Mutating a nanobody against nucleoside 2-deoxyribosyltransferase

The target is nucleoside 2-deoxyribosyltransferase from unclassified Caudoviricetes: MTERKQLIIALCGSTIGARKEAFEALYNHFPVCADLTVSSGVRATWRRGDALFDALDAFKSSASPVALAIITCHEEAESVNMMGGIVIHVEGTPSDDIAIERHTLLLTMKQEGRGRYTTVRETIAKLLAA

The starting nanobody, numbered sequentially rather than by an antibody scheme: QVQLVETGGGLVQAGGSLRLSCAASGRYFFLIIIAWFRQAPGTEREFVALIDWNGTARYADSVKGRFVISRDNDKNMAYLQMNSLKSEDTAIYYCGANLDGRDKEYLRESEIDYWGQGTQVTVSS

A model of the two together, with the target as the first chain:
């Protein structure tokens, strides 16, 4: 597996509106971006994790360079991590089920960064310079 | 940090050809716009060419038809093939990276996020 060909990003935390705003900013930044967000109709967290894993597995076989998903549970975050992706927490109320770790990227939709929170532009720079 | 290292500069006779290489670091080179700029003594850095993630190339008018930019995403390399060289092409050539990822017709110096150290190209008559 070569991770150099694809970027996988998952967004969590904050309000639905803030996550959607962050999603759209990242989605529109990249030339081609696949939305792998698991349907709200899939309710069991283990099924959501499995669905996301399967979607990411299919994505890794595709020519698409970037995958983006909104996630809500630790099973989804595990699937992202297992597939070599990056979980980003959006500024606001922390996710109930997805922990903020020492290396977790924290994103603000505000014009300027604050503490560990980076703006959309700064976050993209961190992602692409890794 | 995206690190950029230019190679391939040197002395060449007018009418000759030279190929510049830009080696880039990082796992996400394939999402970055790569550009070449040049700077002659006493002038500002000027745009020469860019290549986006799709492989679409754009050129300054002064080099169209003579220079060809390309990239190899597997090797994290970009190239500038310079043909039919003229004395006015003499300059330090810089590789630059733009992280915005969107279509560009040209780039301003201020839009480059990371620069290489430059490589000298001298065209003798």
């Amino acid at each position: 597996m070569t991770e150099r060909k694809q970027l996988i990003i998952a967004l969590c935390g904050s309000t639905i509106g803030a996550r959607k705003e962050a999603f759209e900013a990242l989605y529109n930044h990249f030339p081609v971006c696949a939305d792998l967000t698991v349907s709200s109709g899939v309710r069991a967290t283990w099924r959501r994790g499995d669905a996301l894993f399967d979607a990411l597995d299919a994505f890794k076989s595709s020519a698409s360079p970037v995958a983006l998903a909104i996630i809500t549970c630790h099973e989804e975050a595990e699937s992202v991590n297992m597939m070599g992706g990056i979980v980003i927490h959006v500024e606001g109320t922390p996710s109930d089920d997805i922990a903020i770790e020492r290396h977790t990227l924290l994103l603000t939709m505000k014009q300027e960064g604050r503490g560990r929170y980076t703006t959309v532009r700064e976050t993209i720079a961190k992602l692409l310079a890794a | 940090q995206v690190q950029l290292v230019e190679t391939g500069g040197g002395l060449v006779q007018a009418g000759g050809s030279l190929r510049l290489s830009c080696a880039a670091s990082g796992r996400y080179f394939f999402l970055i716009i790569i550009a070449w700029f040049r700077q002659a003594p006493g002038t500002e850095r000027e745009f020469v060419a860019l290549i986006d993630w799709n492989g679409t190339a754009r050129y300054a008018d002064s080099v169209k038809g003579r220079f060809v930019i390309s990239r190899d995403n597997d090797k994290n390399m970009a190239y500038l093939q310079m043909n039919s060289l003229k004395s006015e092409d003499t300059a330090i050539y810089y590789c630059g990276a733009n992280l915005d990822g969107r279509d560009k017709e040209y780039l301003r110096e201020s839009e480059i996020d990371y620069w290489g150290q430059g490589t000298q190209v001298t065209v003798s008559s």

All structures and changes in binding described here are computed predictions, not measurements.

Round 1. Q: How does the binder mutant F30L/L31Y/D100W compare with the starting design, the first reference?

A: Predicted binding is far weaker. In the reference, binder Phe30 rests against target Lys5, Gln6 and Pro65, while binder Leu31 sits among target Leu7, Phe30, Pro65, Val66 and Leu128. Tyrosine may crowd that hydrophobic patch, but the mutant cannot be placed reliably, and no single mutation can be blamed.

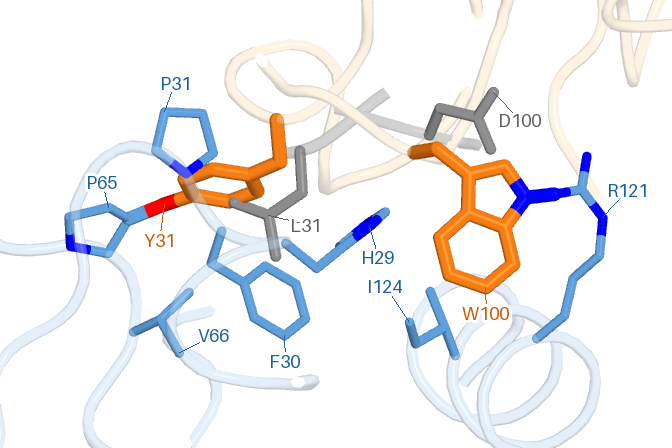
L31Y/D100W near target His29, Phe30 and Val66, with old side chains gray, new ones orange and target residues blue. These views use one predicted model apiece and draw its polar contacts as dashes; the discussion ignores those that don't recur across predictions.

Round 2. Q: What does R27K/L31N/D100S do?

A: It gives a much poorer predicted binder, with no dependable pose. Binder Arg27 only grazes target Ala130, and binder Asp100 bonds to target His29 through backbone, which serine also offers. Suspicion therefore falls on polar asparagine in the hydrophobic site of binder Leu31.

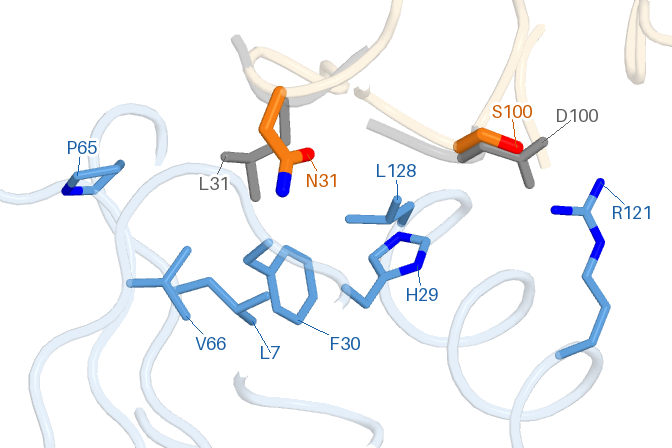
L31N/D100S overlaid on the reference pose, near target Leu7, His29 and Val66.

Round 3. Q: How does L99I/D100E/R102Y, all in CDR3, fare?

A: Predicted affinity is about unchanged, so the reference stays. Binder Ile99 adds packing against target Arg121, and binder Glu100 forms a salt bridge with it. However, binder Tyr102 loses arginine's hydrogen bond to the backbone of target Asn28. The gains and the loss may cancel.

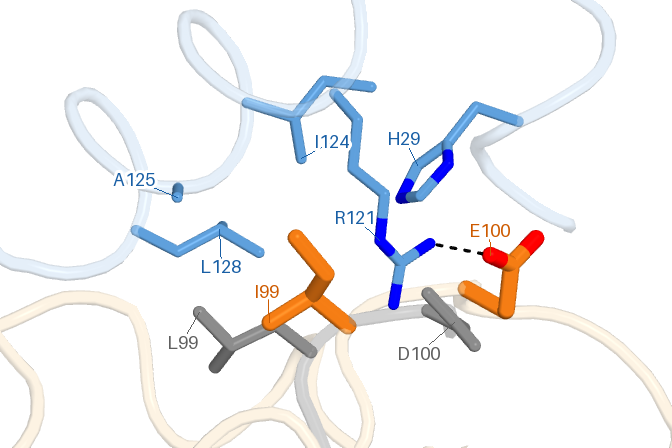
L99I/D100E beside target His29, Arg121 and Ala125.

Round 4. Q: What follows from Y28R/L31I/D113R?

A: Predicted affinity is far lower, and the pose is uncertain. In the reference, binder Tyr28 lies against target Leu7, Leu127 and Leu128, and binder Asp113 forms a salt bridge with target Arg121. One new arginine may suit those leucines poorly, and the other may turn attraction into repulsion.

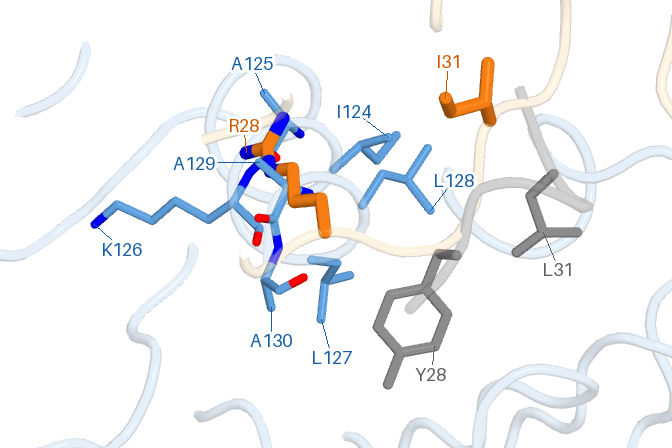
Y28R/L31I overlaid on the reference pose, near target Leu127 and Leu128.

Round 5. Q: What is the effect of W53M in CDR2?

A: Predicted binding is essentially level, and the reference is kept. Binder Trp53 covers target Pro31 and Val32, whereas methionine reaches only the proline. A flexible hydrophobic side chain seems sufficient against this loop.

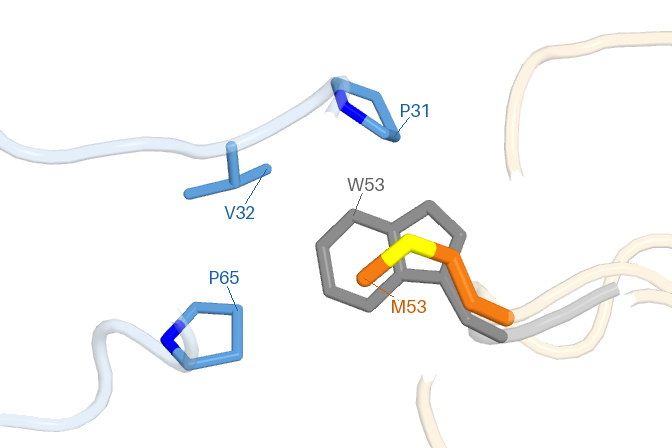
W53M beside target Pro31, Val32 and Pro65.

Round 6. Q: How does F30L/L31F, exchanging two CDR1 neighbors, compare?

A: The mutant is a far poorer predicted binder and has no reliable placement. Both positions remain hydrophobic, so shape probably matters. Leucine may cover less of the target surface around Lys5 and Pro65, or phenylalanine may fit badly beside target Val66.

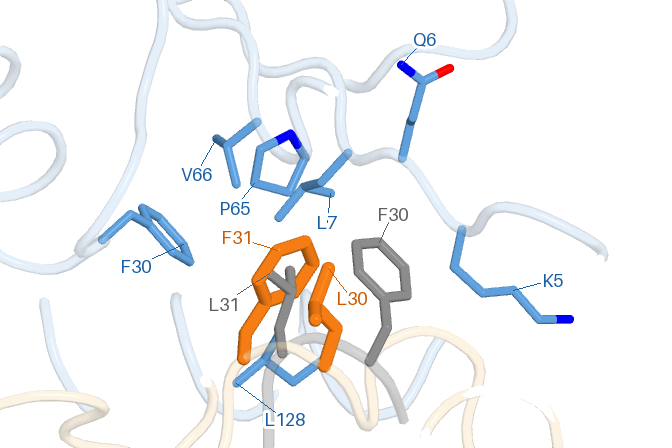
F30L/L31F near target Lys5, Gln6, Pro65 and Val66.

Round 7. Q: What happens with Y28L/L31I/L99F?

A: Predicted binding is much weaker, with no trustworthy pose. All three original binder residues touch target Leu128, in the C-terminal helix. Reshaping them together plausibly spoils a close fit around it, although every replacement is nonpolar.

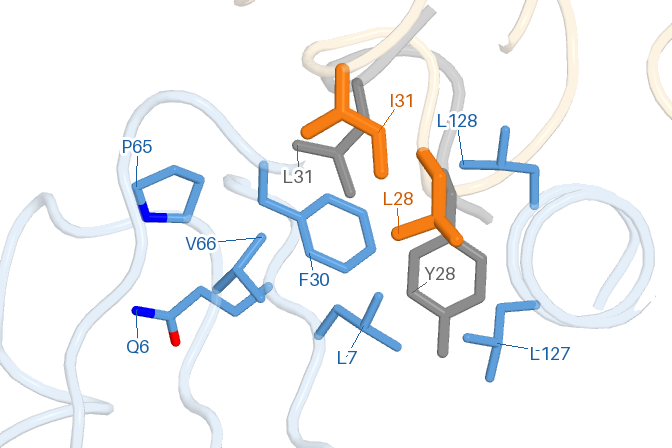
Y28L/L31I near target Leu7, Val66, Leu127 and Leu128.

Round 8. Q: What does Y28L do alone?

A: Predicted affinity is far lower, so this mutation alone can cause a loss like that in round 7. With no settled pose, the reason is inferred: leucine probably cannot span target Leu7, Leu127 and Leu128 as the broad ring of binder Tyr28 does.

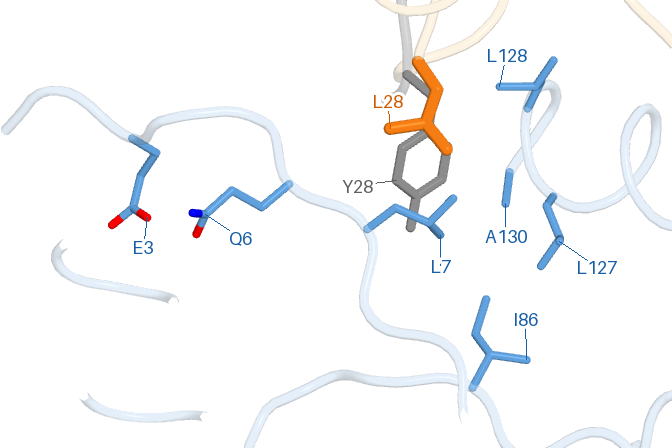
Y28L beside target Leu7, Leu127 and Leu128.

Round 9. Q: How does R27Y/L99I fare?

A: It is a better predicted binder and becomes the reference. Where binder Arg27 only brushes target Ala130, tyrosine lies against target Lys5 and hydrogen-bonds to the backbone of target Gln6. Binder Ile99 keeps leucine's contacts with target His29, Ala125 and Leu128 and adds Arg121. Since L99I also appears in the neutral round 3, tyrosine may contribute more, but neither mutation is tested alone.

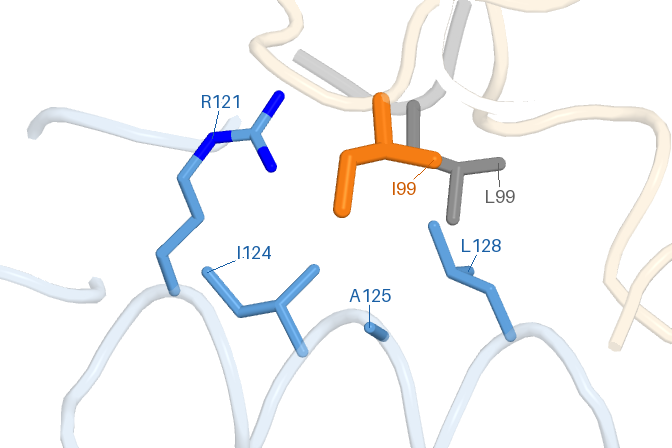
L99I beside target Arg121, Ile124, Ala125 and Leu128.

Round 10. Q: What does F30T/W53Y/R102T do to this reference?

A: Predicted binding becomes far weaker, and no reliable complex emerges. Threonine is probably too short to replace either binder Phe30 against target Lys5, Gln6 and Pro65, or binder Arg102 at target Asn28. Because other changes at binder positions 53 and 102 appear tolerated, F30T is the likeliest cause.

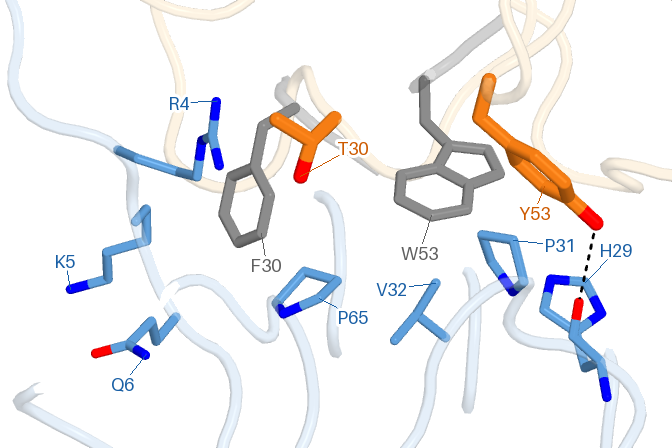
F30T/W53Y near target Lys5, Pro31, Val32 and Pro65.

Round 11. Q: What is the result of I32M/I33T/N54G?

A: Predicted affinity is higher, and all three mutations join the reference. Binder Met32 touches target Leu128 as isoleucine does, while binder positions 33 and 54 make no lasting contact before or after. Elsewhere, binder Gln1 gains a backbone hydrogen bond with target Ala129, and binder Tyr27 meets target Glu3 but loses its bond to Gln6. The loops may settle differently, but these mixed changes do not clearly explain the gain.

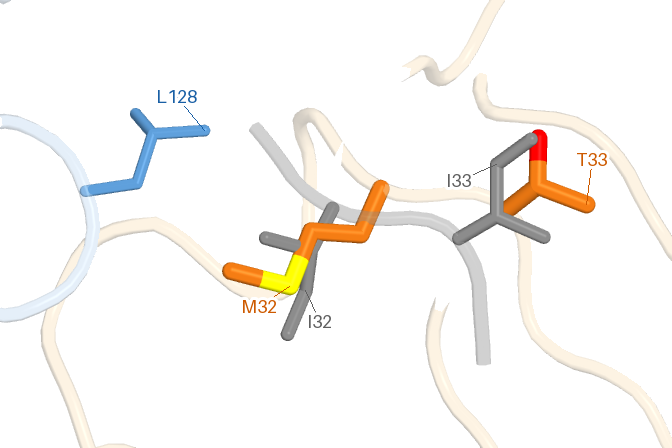
I32M/I33T with target Leu128.

Round 12. Q: How does W53A/R102K/E109P compare?

A: It is a poorer predicted binder. Binder Ala53 gives up nearly all of tryptophan's packing on target Pro31 and Val32. Binder Lys102 still bonds to the backbone of target Asn28, but lacks the second bond that arginine now makes to His29. Either loss could matter, and binder Pro109, though without steady target contact, could reshape CDR3.

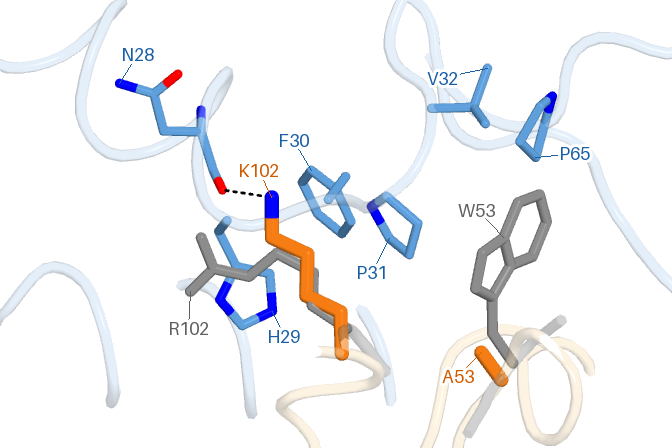
W53A/R102K near target Asn28, His29, Pro31 and Val32.

Round 13. Q: What comes of Y28I/L31F/W53E?

A: Predicted binding is much weaker, leaving the pose unresolved. Losing the ring of binder Tyr28 may be enough, as round 8 suggests. Extra bulk beside target Pro65 and Val66, and a charge against nonpolar target Pro31 and Val32, could add to the cost.

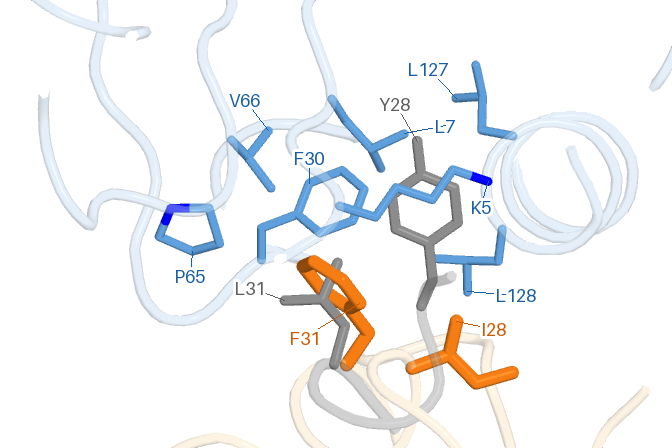
Y28I/L31F near target Leu7, Pro65, Val66 and Leu128.

Round 14. Q: What does I34V in CDR1 do?

A: Predicted binding is stronger, and this mutant becomes the reference. Neither side chain contacts the target consistently, yet binder Tyr27 gains packing and a backbone-to-backbone hydrogen bond with target Ala130. The effect is presumably indirect, with the smaller valine letting CDR1 shift.

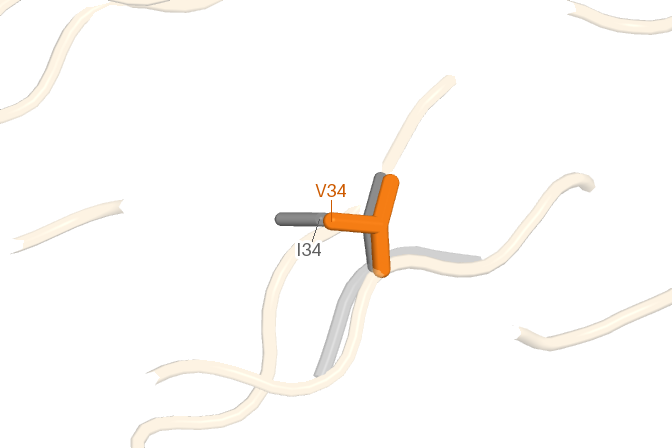
I34V, with no target residue close enough to be drawn.

Round 15. Q: How does Y28R/Y114N fare?

A: Predicted affinity is far lower, so the reference stands. Binder Arg28 still touches target Leu7 and Leu128 and adds hydrogen bonds to the target backbone, but loses Lys5 and Ala130. Neighboring binder Tyr27 lets go of target Glu3, Lys5 and Ala130, and binder Asn114 loses tyrosine's faint contact with target Ala125 and Ala129. These losses apparently outweigh the new bonds and some added packing by binder Phe30 and Leu31.

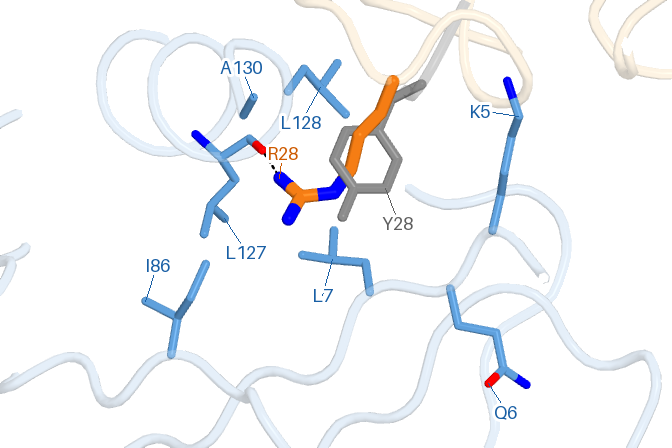
Y28R beside target Lys5, Leu7, Leu127, Leu128 and Ala130.

The best design overall comes from round 14. It carries R27Y/I32M/I33T/I34V/N54G/L99I and is a far better predicted binder than the start, with a confidently modelled interface.

Its sequence is: QVQLVETGGGLVQAGGSLRLSCAASGYYFFLMTVAWFRQAPGTEREFVALIDWGGTARYADSVKGRFVISRDNDKNMAYLQMNSLKSEDTAIYYCGANIDGRDKEYLRESEIDYWGQGTQVTVSS

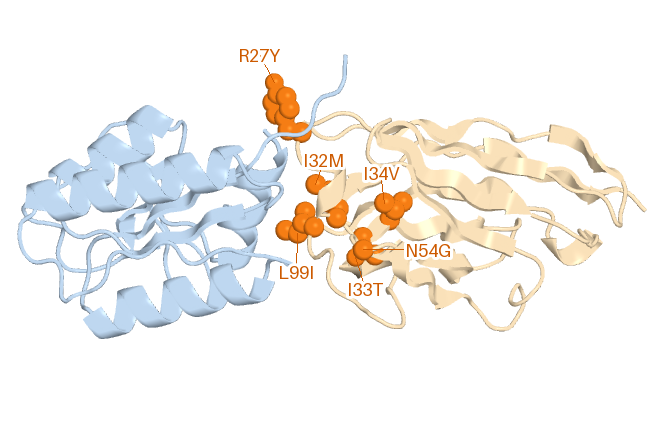
The final complex, with the target pale blue, the binder pale orange and side chains that differ from the start as orange spheres.

Against this target, the predictions favor a closely fitted, largely hydrophobic CDR1. The clearest preference is for binder Tyr28 against target Leu7 and Leu128. Binder Phe30 and Leu31 near target Pro65 also seem worth keeping, though neither is mutated alone. Binder Tyr27 reaches both ends of the target chain. Binder Val34 helps without steady contact, and Met32, Thr33 and Gly54 are favored as a group.

Elsewhere, the predictions favor a sizable hydrophobic side chain at binder position 53 against target Pro31, and an aliphatic one at 99 along the target's C-terminal helix. Binder Arg102 donates hydrogen bonds to the backbone of target Asn28 and His29, while binder Asp113 and the untested framework Asp74 pair with target Arg121 and Arg4, respectively. The predictions disfavor aliphatic or charged replacements for binder Tyr28, and combinations that reshape binder positions 30 and 31, put alanine or glutamate at 53, or reverse the charge at 113.